Stepwise changes to a minibinder against a putative redox protein from Pseudomonadota

Target, a putative redox protein from Pseudomonadota: MSGIVVVAENGQGRYQQAVTVGQHQLIADEPVSVGGADAGPAPFDLVMAGLGACTSMTLRMYAERKGLALAHVSVALSHQKITLDGVARDRIERTISLTGELTADQRQRLLEIANKCPVHRALSQSLVIESALAT

Starting minibinder: NSPAVRRELRRILRRLLRQQAEVAAALERIPRSNGERRYAAVKLLDQIQFAIDLTEDGKDPNDGRIFGADATRAYREFMAS

Structure prediction before any mutation:
Amino acid sequence: MSGIVVVAENGQGRYQQAVTVGQHQLIADEPVSVGGADAGPAPFDLVMAGLGACTSMTLRMYAERKGLALAHVSVALSHQKITLDGVARDRIERTISLTGELTADQRQRLLEIANKCPVHRALSQSLVIESALAT
Amino acid sequence: NSPAVRRELRRILRRLLRQQAEVAAALERIPRSNGERRYAAVKLLDQIQFAIDLTEDGKDPNDGRIFGADATRAYREFMAS
């Protein structure tokens, strides 16, 4: 409800974080291979989860408003470091599975709509991040 | 798209851009203590931008018409509240 995300150490393991959004709670951590306890998704996993959820919800909203027979959506995401024109970049592959009585044109349009979700738009641009210490 | 359709989509786009600017300005005036209204403004800005994107892409003119109208209705309800 508030739109505020609080991430705080919970005192368990080396890196474990309690994530709170209103009444919702989840755990973030790192894998054992880098010194965590694998008690929850890693930071970039959470970024991809947000993109995946936004993608799926946007497709559902569009399909409902347009009367498309979209039975199910699932979104699989992965992350790689790449070099593009000599610059190191983060690449997200997003694979969208759609089931239902959809024409080829409708499937293609839904793919285009996925690119218009708010989180996709935000991540594909330079974010403005401002930082301050709590007083 | 026909010239008439393109003119209609441009009109829709101009309206949405104006409404986007007004909501953005309103958001700057909402106190940080009013998280519910601030969140509503953010969600409305997302809805308006989605309609802008559909209107600009023009691949299905009905998308701009439908989602543009939905965004305008949400904008009017927000500004009146």

All structures and effects on binding described here were predicted by computer, and none was measured in a laboratory.

(1) With D46S engineered into the starting binder, the target was predicted to find it a far looser partner. D46, in helix 2, had rested against target P118, and the serine variant could not be placed reliably on the target. Serine may have been too short to keep that contact, although the loss of charge could also have mattered.

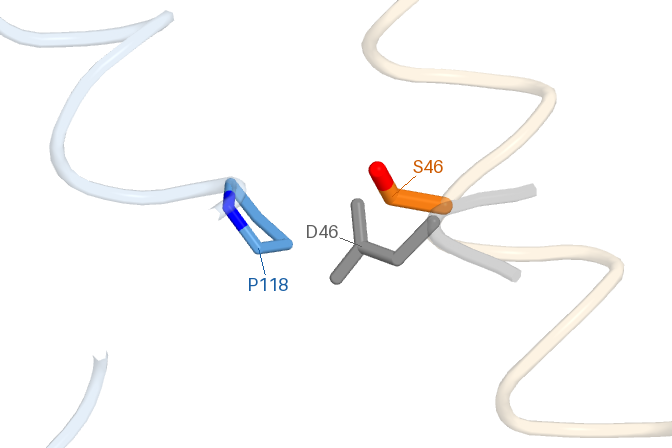
Binder change D46S near target P118, with the old side chain in gray, the new one in orange and the target in blue. The close-ups each come from a single predicted structure, whose polar contacts are dashed; the text goes by what most predictions agree on, which may be fewer bonds.

(2) If tested, V42T with Q49R was expected to come out far behind the running best. In binder helix 2, V42 had made no lasting target contact, whereas Q49 had packed against and hydrogen-bonded to target R121. No dependable complex emerged. Repulsion between the new arginine and target R121 was a plausible cause, but the changes were not separated.

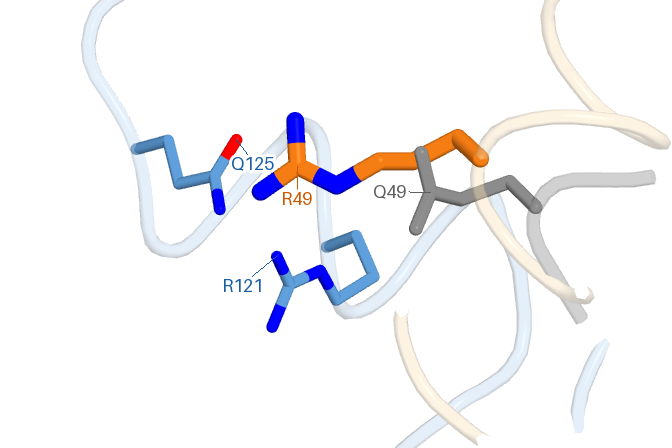
Binder change Q49R with target R121 and Q125.

(3) Compared with the running best, the binder carrying V42T and I66L showed a large loss of predicted affinity. I66, in helix 3, had lain against target R65, and the variant had no well-defined binding position. Leucine's different branching may have fitted poorly, or V42T, shared with the previous variant, may have been harmful itself.

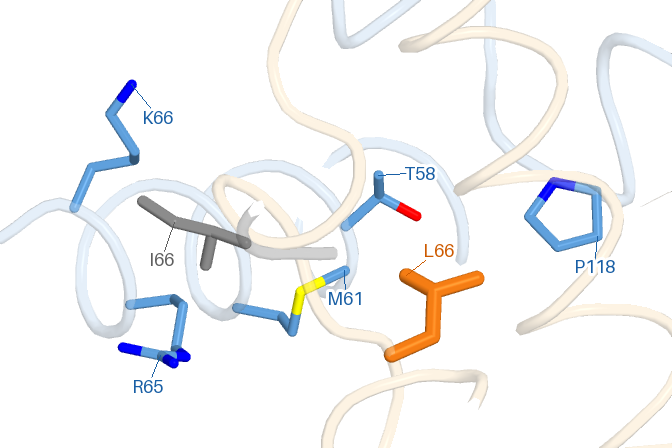
Binder change I66L, overlaid on the earlier design's pose, with target T58, M61, R65, K66 and P118.

(4) The helix 2 changes E36R and T55V in the binder were predicted to weaken binding greatly. E36 had touched target M1, and T55 had had no regular partner on the target. The variant's placement was uncertain, and these sparse contacts did not explain the loss.

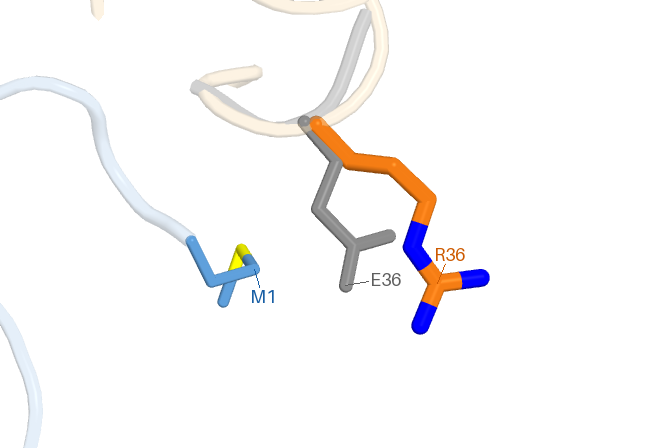
Binder change E36R, overlaid on the earlier design's pose, with target M1.

(5) Engineering D63Y into the binder was predicted to give the target a much looser partner. D63, in helix 3, had packed against and hydrogen-bonded to target Y62 while forming salt bridges with target K66 and R109. The variant could not be positioned with confidence, suggesting that a bulky neutral ring was a poor substitute for a small acid among these basic residues.

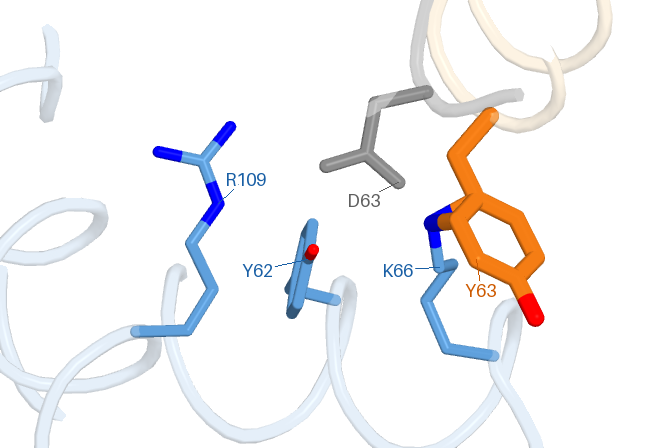
Binder change D63Y with target Y62, K66 and R109.

(6) Put to the test, K59D was expected to finish ahead of the running best. In the binder's loop, K59 had packed against target E112 and formed a salt bridge with it. D59 paired with target R109 instead, although it sat near the like charge of E112, and binder E36 lost contact with target M1. The new pairing may have outweighed these costs, or removing a lysine near R109 may itself have helped. K59D was carried forward.

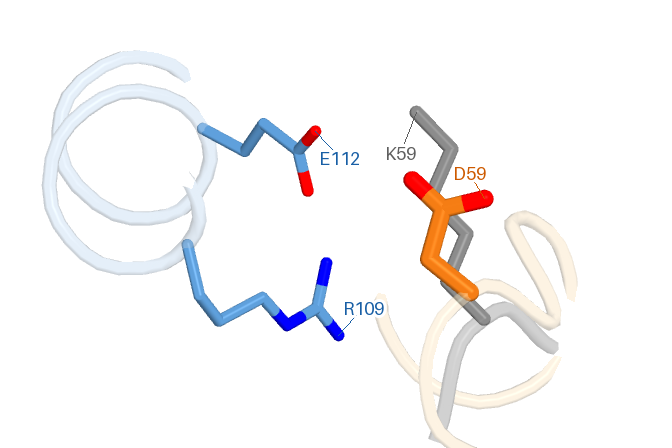
Binder change K59D with target R109 and E112.

(7) Relative to the running best, the binder carrying Q49M and F67M showed a steep drop in computed affinity. M49 still lay against target R121 but lacked the hydrogen bond. In helix 3, M67 kept the phenylalanine's contacts with target Y62, R65 and K66 but lost M61. Binder D53 gained a salt bridge with target K116, and binder D70 gained packing against target R65. These additions apparently did not offset the missing hydrogen bond, the missing ring or both.

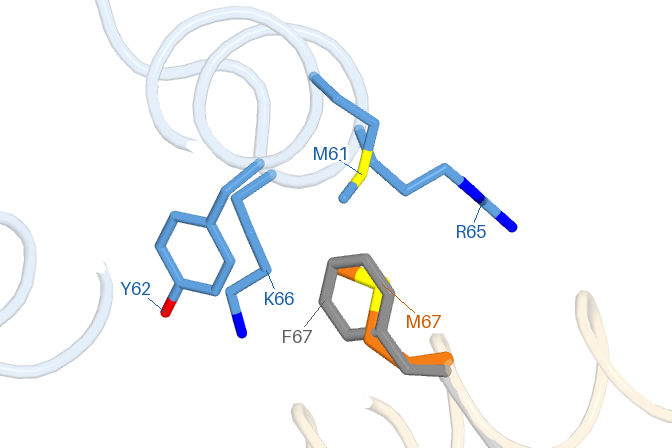
Binder change F67M with target M61, Y62, R65 and K66.

(8) The helix 3 changes F67L and D70L in the binder sharply weakened modelled binding. L67 touched only target M61, giving up Y62, R65 and K66, while L70 replaced a salt bridge to target R65 with simple packing. Packing was also lost between binder D53 and target K116, and between binder I66 and target R65. Losing the broad aromatic face and losing the charge pair could each have contributed.

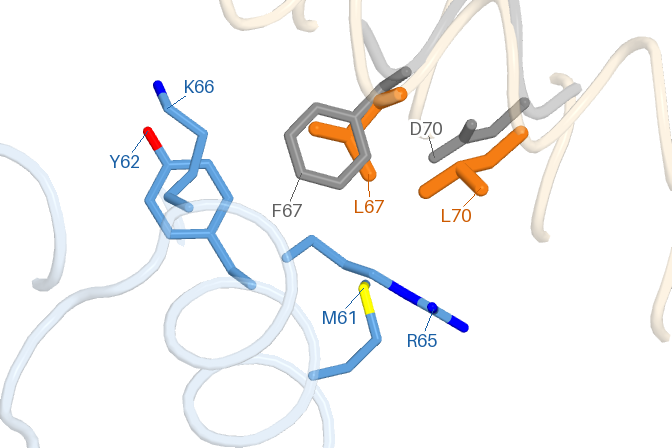
Binder changes F67L and D70L with target M61, Y62, R65 and K66.

(9) With N62D and G68S built into the binder, the target was predicted to find it a tighter partner. Neither helix 3 position contacted the target consistently before or after, though binder Y39 gained a contact with target G3. The changed residues' contacts thus gave no explanation; an effect on the helix, or added negative charge near a basic surface, was possible. Both changes were kept.

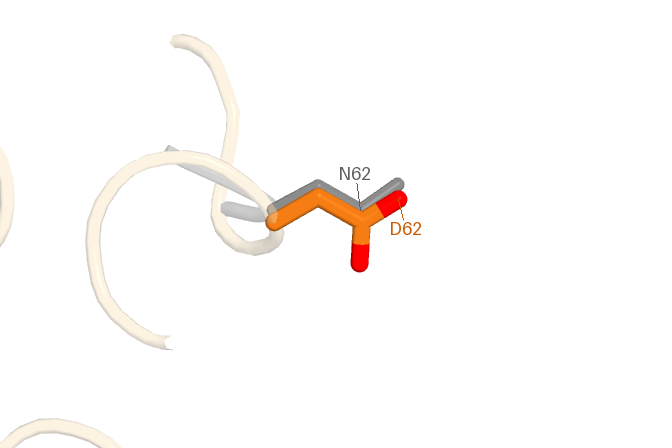
Binder change N62D, with no target residue close enough to be drawn.

(10) If tested, Y39F with D59L was expected to come out ahead of the running best. In binder helix 2, F39 lay against target S2 and G3 as the tyrosine had, suggesting that the hydroxyl was dispensable. L59 only grazed target R109 and E112, giving up the salt bridge with the former and the like-charge approach to the latter. Relief of that repulsion may have helped, but neither change was tried alone. Both were carried forward.

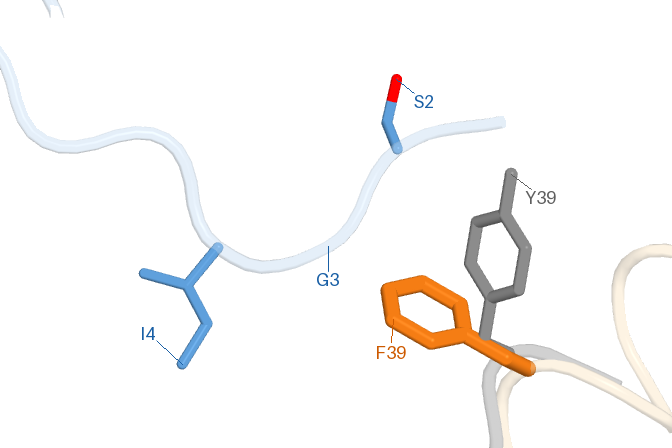
Binder change Y39F with target S2, G3 and I4.

(11) Against the running best, the binder carrying Q49F and D63P showed a large loss of predicted affinity. F49 packed against target R121, as Q49 did at this stage. P63, however, kept none of the aspartate's interactions with target Y62, K66 and R109, and proline may also have distorted helix 3. This seemed the likelier cause, though Q49F could not be excluded. Binder D57 was no longer close to the like charge of target E112, which did not rescue the variant.

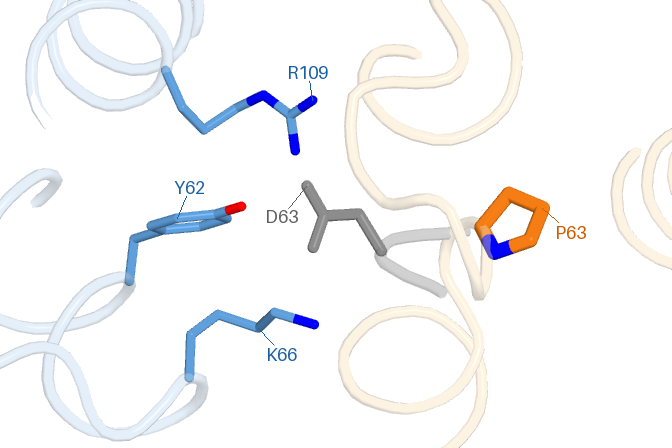
Binder change D63P with target Y62, K66 and R109.

(12) The glutamine changes D57Q and I66Q in the binder were predicted to weaken binding. D57, in helix 2, had formed salt bridges with target R109 and K116. Q57 avoided the like charge of target E112 but made only a hydrogen bond to R109. Q66 stayed against target R65 and traded packing on K66 for a hydrogen bond. Binder D70 gained packing against target R65, while binder D53 lost its packing against target K116. The pattern suggested that neutral hydrogen bonds did not make up for the charge pairs and packing they replaced.

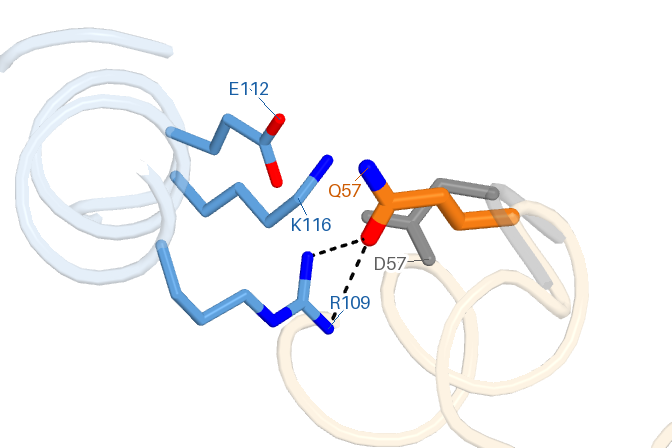
Binder change D57Q with target R109, E112 and K116.

(13) Introducing R11P and L59K was predicted to make the binder a far looser partner for the target. R11, in helix 1, had had no persistent target contact, and L59 had only brushed target R109 and E112. The variant yielded no trustworthy binding arrangement. Because the starting design had accommodated K59, disruption of helix 1 by proline was a reasonable suspect, although the lysine may have added to the loss.

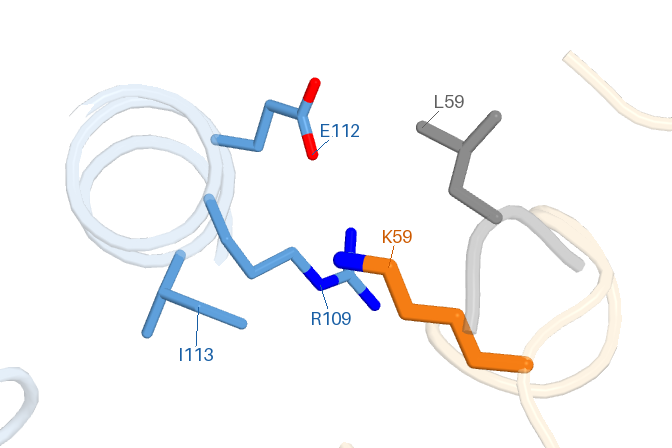
Binder change L59K, overlaid on the earlier design's pose, with target R109, E112 and I113.

(14) In a test, D63Q was expected to fall far behind the running best. Q63 hydrogen-bonded to target Y62 and R109, but lost the packing on Y62 and the salt bridges with K66 and R109. Binder F67 also left target K66. New packing of binder L54 on target Y62 and binder L59 on target R109 did not compensate, nor did the separation of binder D57 from target E112. This single change suggested that position 63 needed aspartate's charge, its short length or both.

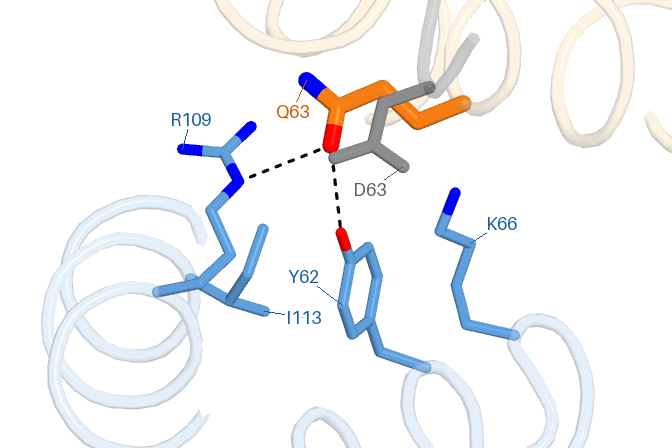
Binder change D63Q with target Y62, K66, R109 and I113.

(15) Compared with the running best, the binder carrying F39S and D63Y showed a severe loss of computed affinity. The changes removed the ring that had rested on target S2 and G3 and the acid that had engaged target Y62, K66 and R109. No reliable complex was obtained. D63Y alone had been similarly damaging in variant 5, so the effect of F39S remained unknown.

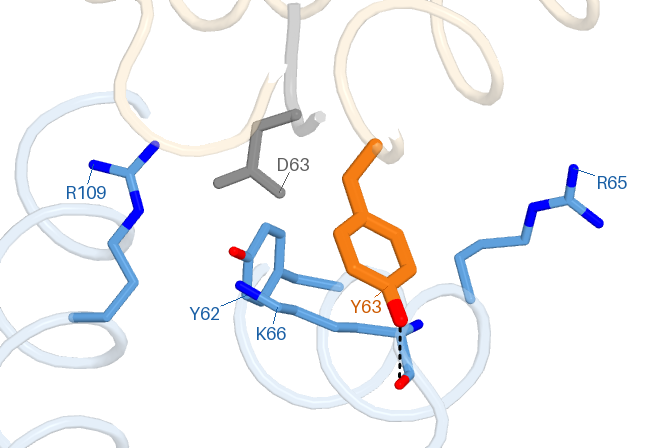
Binder change D63Y with target Y62, R65, K66 and R109.

(16) The loop change D60F in the binder was predicted to weaken binding greatly. D60 had formed a salt bridge with target K66, and the variant's position on the target could not be established. A large nonpolar ring could not supply that charge pair and may also have crowded the loop.

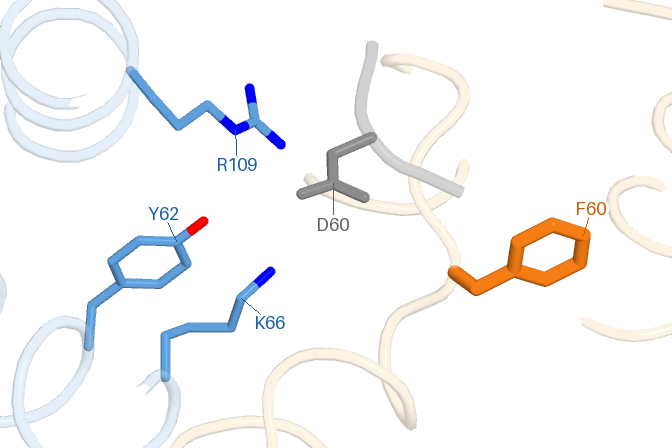
Binder change D60F, overlaid on the earlier design's pose, with target Y62, K66 and R109.

(17) With D60N and D70L engineered into the binder, the target was predicted to find it a looser partner. N60 lost the salt bridge with target K66 and made only glancing contact with Y62, K66 and R109. L70 again exchanged the salt bridge with target R65 for packing, and binder I66 lost its contact with that arginine. Meanwhile, binder L54 reached target I113 and binder D62 formed a salt bridge with target K66, which may have cushioned the removal of the acids.

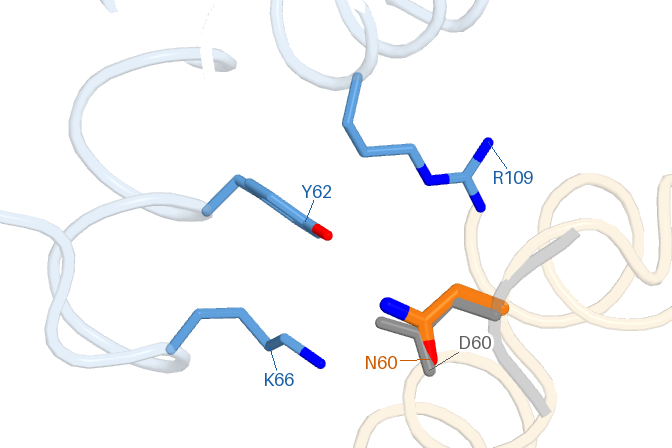
Binder change D60N with target Y62, K66 and R109.

The overall best was variant 10, which differed from the start by Y39F, K59L, N62D and G68S. It was predicted to bind far better than the starting design, and its interface was modelled with confidence.

Final minibinder: NSPAVRRELRRILRRLLRQQAEVAAALERIPRSNGERRFAAVKLLDQIQFAIDLTEDGLDPDDGRIFSADATRAYREFMAS

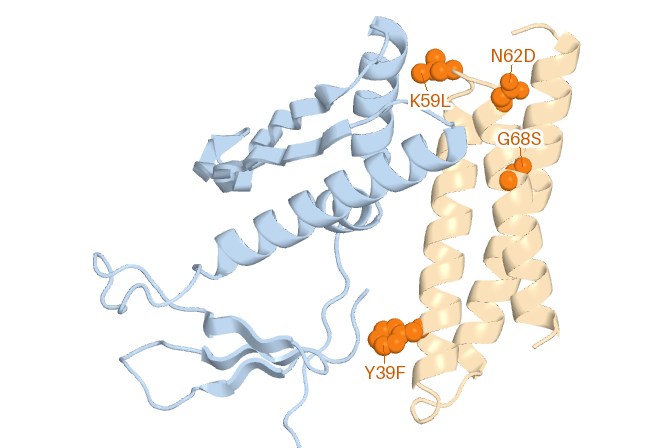
The whole final complex, with the target in pale blue, the binder in pale orange and the side chains that differ from the start as orange spheres.

The predictions favored a binder that met this target's basic, largely helical surface with acidic side chains. Binder D53 paired with target R121, D57 with R109 and K116, D60 with K66, D63 with K66 and R109, and D70 with R65. Single changes gave the clearest support for aspartate at binder position 63, which also engaged target Y62, at position 60, and at position 46, beside target P118. The evidence for D57 and D70 came only from paired changes.

Alongside these charges, the favored designs kept aromatic and aliphatic packing. Binder F67 lay against target Y62, R65 and K66, binder I66 against R65 and K66, and binder F39 against S2 and G3, while the neutral, polar Q49 rested on target R121. Binder F50 covered target T58, M61, I113 and K116, and binder L54 touched K116, but neither was varied.

The predicted gains came from the margins of this interface: leucine at binder position 59 together with phenylalanine at 39, and aspartate at 62 together with serine at 68. The predictions disfavored neutral replacements for the key aspartates, even ones able to form hydrogen bonds. With less certainty, because the changes came in pairs, they also argued against a positive charge facing target R121, a non-aromatic residue at binder position 67, and proline within the binder's helices.